Researcher: Which surface of this bacterial ester cyclase does the antibody Fv cover?

Modeller: A helical face with exposed phenylalanine and methionine, bordered by charged residues and loops. All structures and binding outcomes here are computed, with nothing measured.

Researcher: The target sequence is MRRFIDEVWNKGNVDVADEIFHPEASSPSAPALPLGAEGVKFIVKMMRDAFSDYWMEITHIVAEDDRVAARFRQGGTHDGDLMGIAPTGKKVEWTEIGVLRIADGKVVESWYDVDMLGLMGQLGVGGSGGGN

The starting Fv is VH: EVKLVESGGGLVQPGGSLKLSCATSGFTFSNYYMYWVRQNSEKRLEWVAFIMRNGDLTFYADIVKGRFTISRDNAKNTLYLQMSRLKSEDTAMYYCTRSKPTIYSDSILLFNLDDWGQGTLVTVSA VL: DIQMTQTTSSLSASLGDRVTISCRASQDIGRLLNWYQQKPDGTVKLLIFYADELYSGVPSRFSGSGSGTDYSLTISNLEQEDIATYFCQQNYKGKRTFGGGTKLEIL

Structure prediction before any mutation:
């Protein structure tokens, strides 16, 4: 888990994801993304493109059987397009929880829940009738 | 007005090479993810390639992987497809399309092909 | 790869009619299903995304439905401008595959 956050998310070394994720790894909570490391590379590149000073840290991590669950804080300055939202220049911080299932030393399945409401509120997006 | 105009198609022999261009206007090109989609003589549509808005990540359909290269020049608002080792099955009308990833219902990321060009015809034949 | 099947390749109807075009996926695609219209001149437009959401600027006589493997596009009150070929397209797990298309002709 910590190598994944440090290398892939914090440094942008997305090719490290190929070492961590099984090629057929699925994410039921993100059905439109490619399987395996390709989906991870896509979302990491998207977030780092939206936040040039992007950072992520683990606040809590627990493991049971073949599952690892972690809570993250993450943030940055919104200086790039984020999923159709034009740069606001705002410095933001939000949380995420992820659960990973491990088999044969690799992630084979993952679930994520992101505080999107909190993020969008800080960006000033999602106000009634006023979205840009 | 959003415009995507493909060019560079033509007649080419098997094993040959061709470079397609898609000139764009009426929108901020560097904010959009771009795709190539092709339509064969049986009118079947096939996705070909994808590129992120800054070019950092590309994906290809398996049938073109290693033979085609998608690229973009954001300063010129132009998308490219370099095609090599062309085969008869590559004969198609090639369209460029744009997409902006969108969150639907606060949880689902969607990748719609919002706008399409008129296409450029590539014919691979002896 | 996920196969998308439109069993009806062409369809004839009259102005003012209501038609339904079917699309079947070889597996559950989680409603990640779009409908595109290709006019006779080759122009392609997005009509419906996420199975039943109307794209901006598309007339309300177009509607989509379905889930799992079975999806449909309904066109109410057919107009002359609806002469086109209609394609379904799935976007599940980063793969994009299209149905074979259904050509709509108006008598």

Numbering runs sequentially along each chain. What meets what?

Modeller: Heavy Y33, F50, L57 and F111 surround target F42. Heavy CDR-H2 reaches target K45, M46 and D49, while light CDR-L3 hydrogen-bonds to the backbone of target P31 and A32. This design is our initial baseline.

Researcher: What happens with heavy Y33N and N54S?

Modeller: Predicted binding is about unchanged, so the baseline stays. Position 33, in CDR-H1, largely releases target F42, and serine loses the hydrogen bond to target D49. Heavy M52 reaching F42 and heavy D56 pairing with target K45 may compensate.

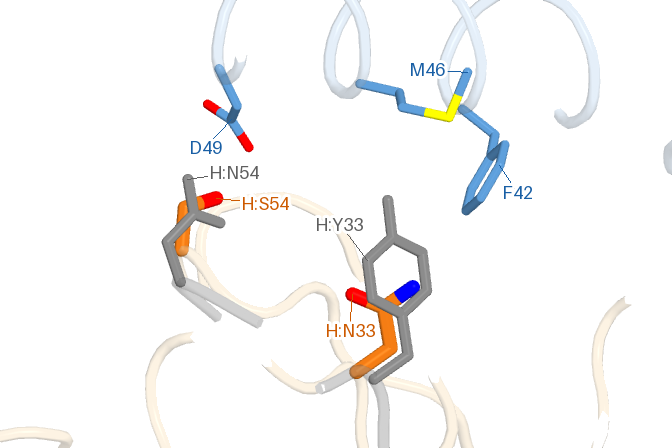
Heavy Y33N and N54S near target F42, M46 and D49, with old side chains gray, new ones orange and target residues blue. In every panel, a dashed line is a polar contact in that particular model; the text follows the consensus of the predictions, so the two can differ.

Researcher: And heavy M52G, R53N and N54Y, in CDR-H2?

Modeller: This variant is expected to be a much weaker binder and is dropped. It has no reliable placement. The original residues covered target K45 and M46 and bonded with D49, so losing them together plausibly unseats the loop.

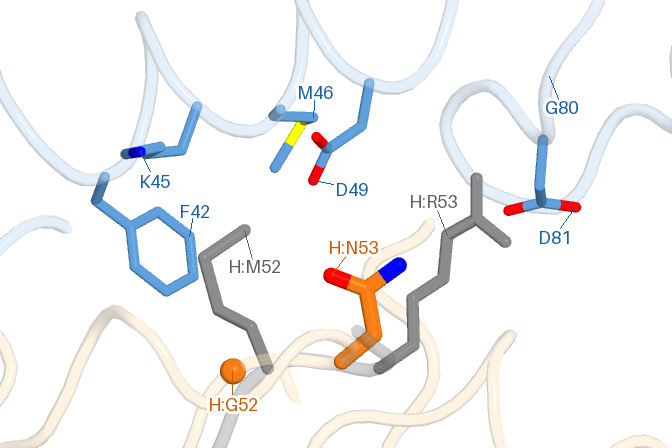
Heavy R53N and M52G near target F42, K45, M46, D49 and D81.

Researcher: What about heavy N54R with light L32Q?

Modeller: The predicted stability hardly moves, and the baseline stands. Arginine turns the hydrogen bond with target D49 into a salt bridge, but glutamine gives up CDR-L1's nonpolar contact with target P31 and only grazes A32. The effects may cancel.

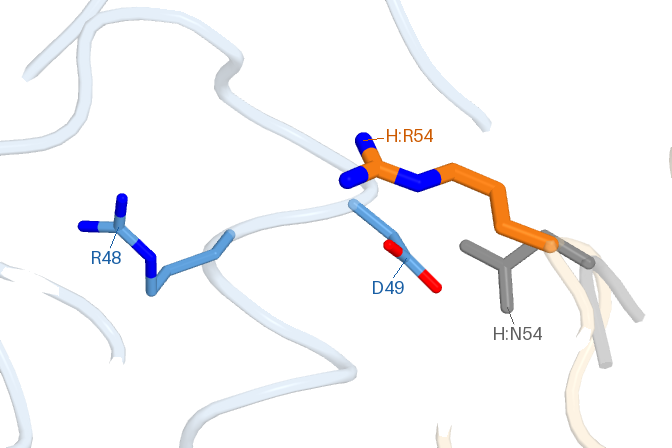
Heavy N54R beside target R48 and D49.

Researcher: How do heavy K100Q and Y104H fare with light K93N?

Modeller: They are predicted to stabilize the complex and become the baseline. In CDR-H3, Q100 trades contact with target G84 for a hydrogen bond to D81, while position 104 stays unengaged. Light N93 keeps its backbone bond to target P31, and light G94 adds one to L33. No mutation can be credited individually.

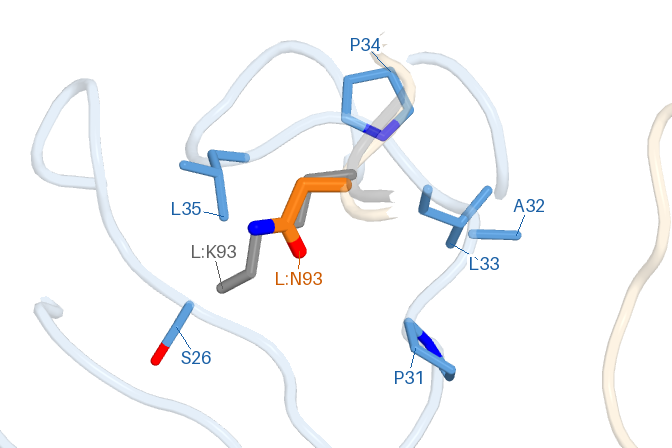
Light K93N beside target P31, A32, L33 and L35.

Researcher: Suppose we add heavy N54K and light N91R?

Modeller: The result is expected to be a stronger binder, so both carry forward. Lysine forms a salt bridge with target D49, which asparagine only brushed in the baseline, although heavy R53 loses its own. Light 91 remains marginal near target P31 and A32. Charge pairing may help, though the earlier arginine variant showed no net gain.

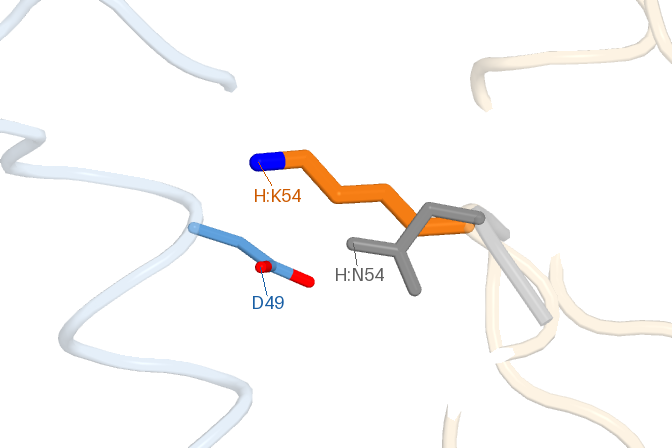
Heavy N54K beside target D49.

Researcher: And heavy Y33D, I103L and S107N?

Modeller: Together they are predicted to stabilize the complex, giving a new baseline. Position 103 shifts from target M83 to M116, and the previously unengaged 107 skims V114 and M116. D33 mostly leaves target F42, but heavy P101 moves against it, perhaps replacing the tyrosine's nonpolar cover.

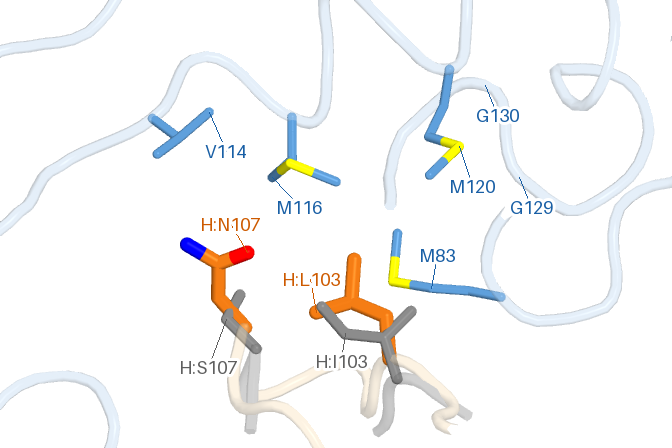
Heavy I103L and S107N near target M83, V114 and M116.

Researcher: What comes of heavy S105D and L109Y with light G94K?

Modeller: They are predicted to destabilize the complex sharply and are discarded. Position 105 stays unengaged, and Y109 extends from target M83 to I43 and M46. But light K94 touches target P34 instead of bonding to the A32 and L33 backbone, and light N93 loses its P31 bond. Disturbing that pairing may outweigh the added packing.

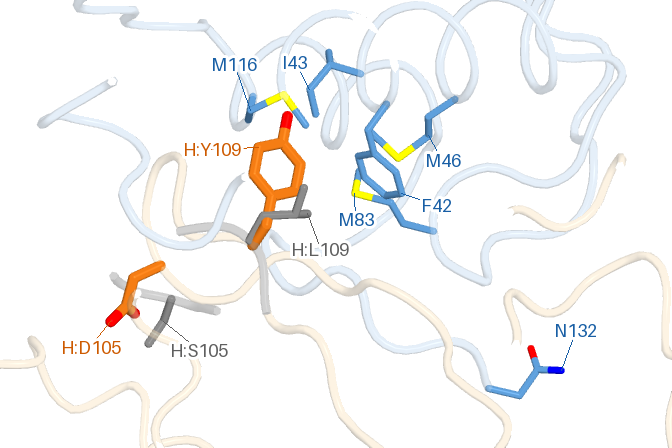
Heavy L109Y and S105D with target I43, M46 and M83.

Researcher: How about heavy D33A and D56K?

Modeller: A far weaker binder is expected, with no trustworthy pose, so we keep the baseline. D33 hardly met target F42, whereas D56 formed a salt bridge with target K45. Lysine there would face a like charge, a plausible cause.

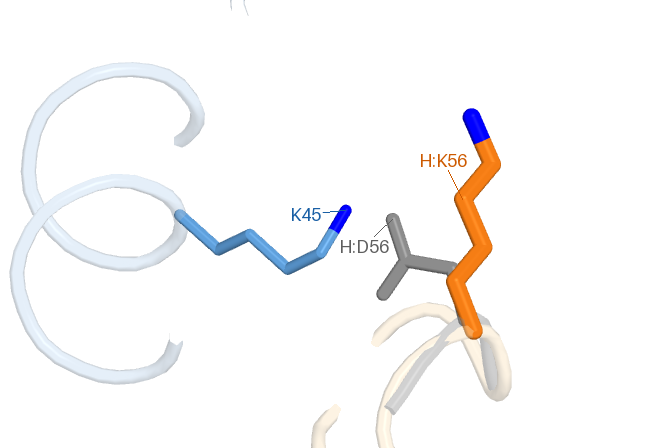
Heavy D56K, overlaid on the earlier design's pose, beside target K45.

Researcher: What do heavy F50L and L109S do with light R91L?

Modeller: The prediction is that they destabilize the complex, so none is kept. L50 still meets target F42, but serine abandons M83, and light L91 loses arginine's hydrogen bond to the target A32 backbone. Heavy L57 also leaves F42. Thinner nonpolar coverage may be responsible.

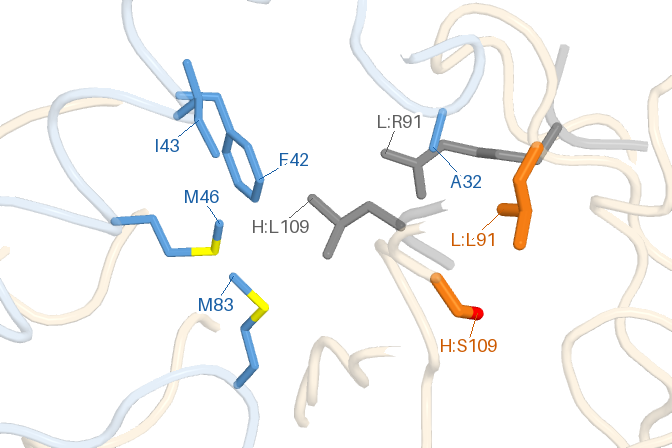
Heavy L109S and light R91L near target A32, F42 and M83.

Researcher: And heavy F59Y and Q100Y with light N93Y?

Modeller: This variant is expected to be a weaker binder and is set aside. The tyrosines preserve existing contacts and add more: heavy 59 bonds to the target E38 backbone, heavy 100 to the G84 backbone, and light 93 reaches target S26 and S27. Heavy P101 loses target M46, but the contacts do not really explain the decline.

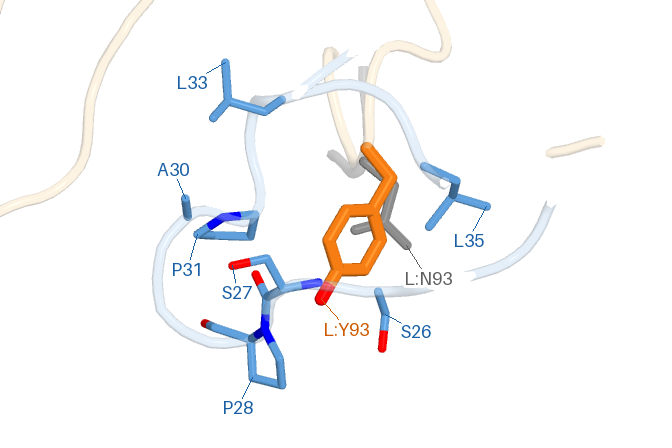
Light N93Y with target S26, S27, P31 and L35.

Researcher: What about heavy M52V and F111I with light G94Y?

Modeller: They are predicted to destabilize the complex severely, leaving its arrangement uncertain and the baseline in place. M52 spanned target F42, K45 and M46, F111 bridged A32, L33 and F42, and G94 paired with the loop backbone. Shorter branched side chains may not reach, and tyrosine may crowd the loop.

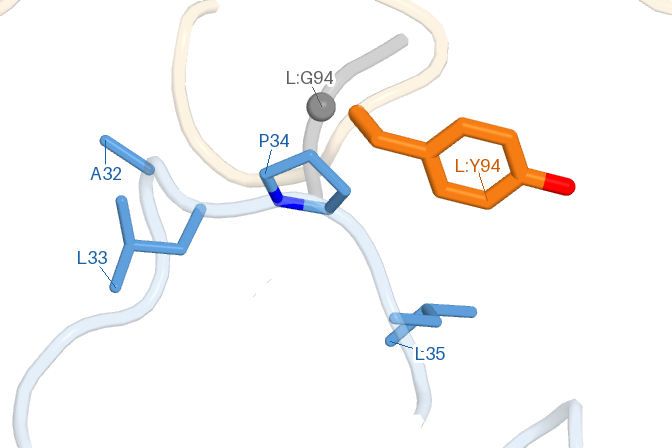
Light G94Y beside target A32, L33, P34 and L35.

Researcher: How do heavy D33E, F50E and D56T fare?

Modeller: We expect a much weaker binder and retain the baseline. E33 gains contact with target F42, but E50 largely loses it, and T56 touches target K45 without the salt bridge. Heavy P101 leaves target F42 and M46. Carboxylates probably suit this greasy patch poorly when pressed against it.

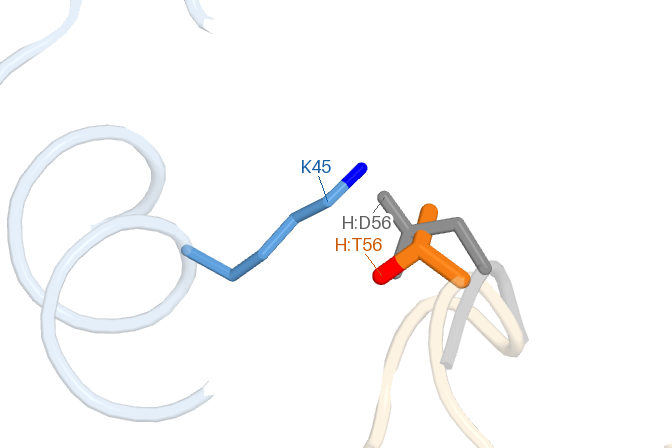
Heavy D56T beside target K45.

Researcher: And light Y92T, N93T and G94R?

Modeller: These are predicted to destabilize the complex and are not adopted. R94 gains salt bridges with target E24 and E38, but T92 loosens from P31, and the backbone bonds to target P31, A32 and L33 disappear. The new charge pairs apparently cannot replace that close fit.

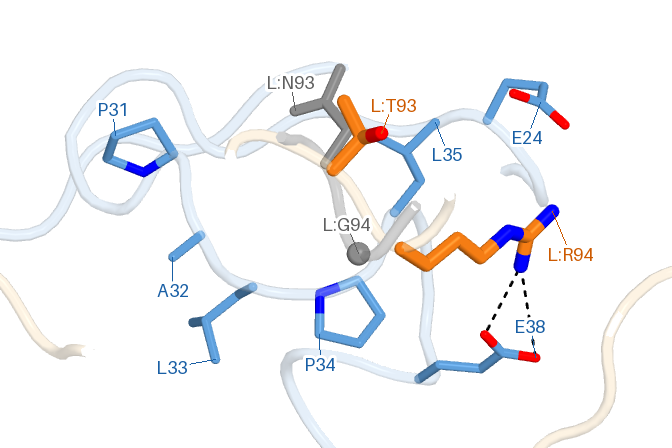
Light G94R and N93T near target E24, P31, A32, L33 and E38.

Researcher: What happens with heavy L57F, F59R and N107M?

Modeller: The variant is expected to be a weaker binder, so the baseline holds. M107 settles against target M116, but F57 loses target F42. R59 turns a contact with target E38 into a salt bridge while approaching K41, whose positive charge may offset the benefit.

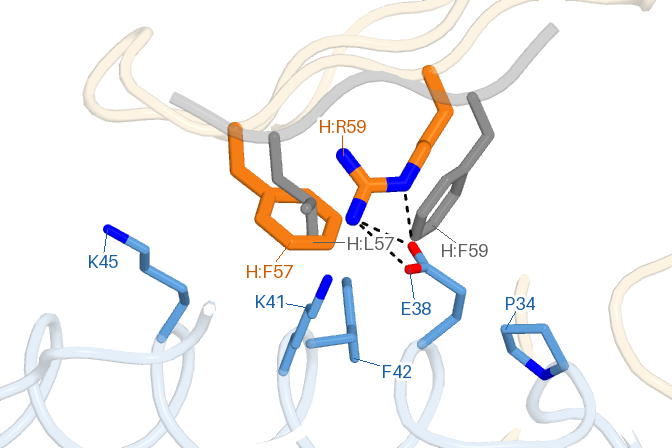
Heavy L57F and F59R with target E38, K41, F42 and K45.

Researcher: How about heavy R53K with light R91Q and Y92L?

Modeller: This combination is expected to be a stronger binder and becomes the baseline. K53 keeps the salt bridge to target D81 and adds a bond to its backbone. Light Q91 rests against target A32 instead of hydrogen-bonding, and L92 maintains contact with P31. Heavy Q100 loses its D81 bond but reaches target M83. A snugger fit to both target loops may explain the gain.

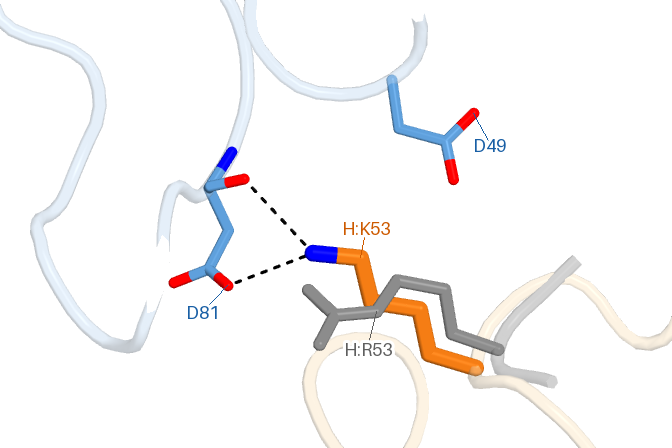
Heavy R53K with target D49 and D81.

Researcher: And heavy S105P and F111L with light Q91R?

Modeller: They are predicted to destabilize the complex and are left out. Position 105 remains unengaged, L111 keeps target F42 but loses A32 and L33, and light R91 only skims A32. Since arginine at 91 appeared in an improving variant, the lost aromatic ring is the likelier cause.

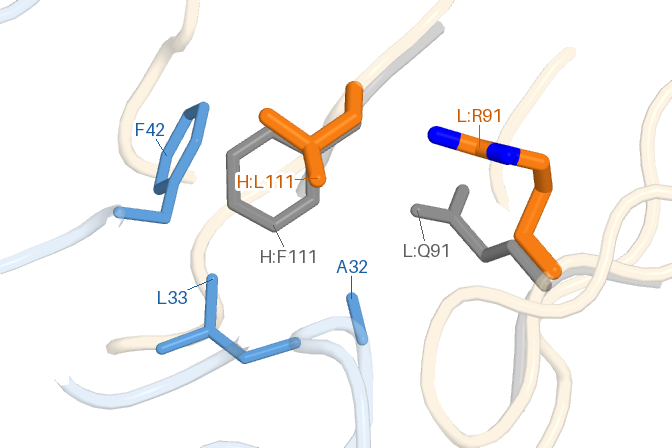
Heavy F111L and light Q91R near target A32, L33 and F42.

Researcher: Which design comes out best overall?

Modeller: The one carrying heavy Y33D, R53K, N54K, K100Q, I103L, Y104H and S107N, with light N91Q, Y92L and K93N. It is expected to be a much stronger binder than the start, with moderate confidence in its interface.

Its sequence is VH: EVKLVESGGGLVQPGGSLKLSCATSGFTFSNYDMYWVRQNSEKRLEWVAFIMKKGDLTFYADIVKGRFTISRDNAKNTLYLQMSRLKSEDTAMYYCTRSQPTLHSDNILLFNLDDWGQGTLVTVSA VL: DIQMTQTTSSLSASLGDRVTISCRASQDIGRLLNWYQQKPDGTVKLLIFYADELYSGVPSRFSGSGSGTDYSLTISNLEQEDIATYFCQQQLNGKRTFGGGTKLEIL

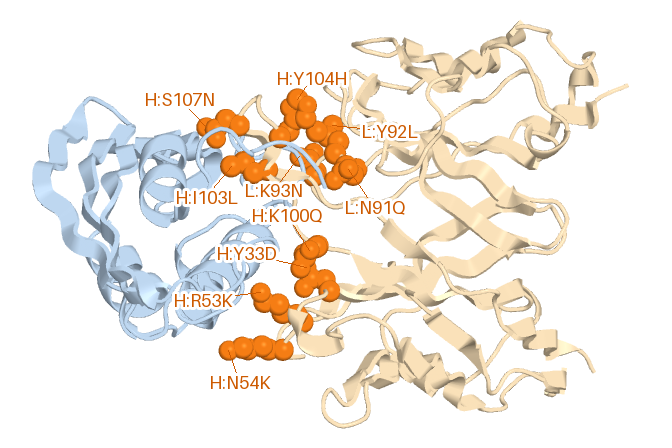
The whole final complex, target pale blue and binder pale orange, with side chains that differ from the start as orange spheres.

Researcher: So what does this target want from a binder?

Modeller: The predictions favor nonpolar cover over target F42 and M46 from heavy F50, M52, L57, P101 and L109, with aromatic heavy F111 bridging to target A32 and L33, and heavy L103 reaching M116. Around that core they favor matched charges: heavy K53 for target D81, heavy K54 for D49, and heavy D56 for K45. Light N93 and G94 should keep their backbone pairing with target P31 and A32.

They disfavor replacing light G94 with a large residue, shrinking heavy M52 or F111, putting charge at heavy 50, or removing the acid at heavy 56. Because mutations come in groups, these preferences are inferences, and extra contacts alone do not ensure better predicted binding.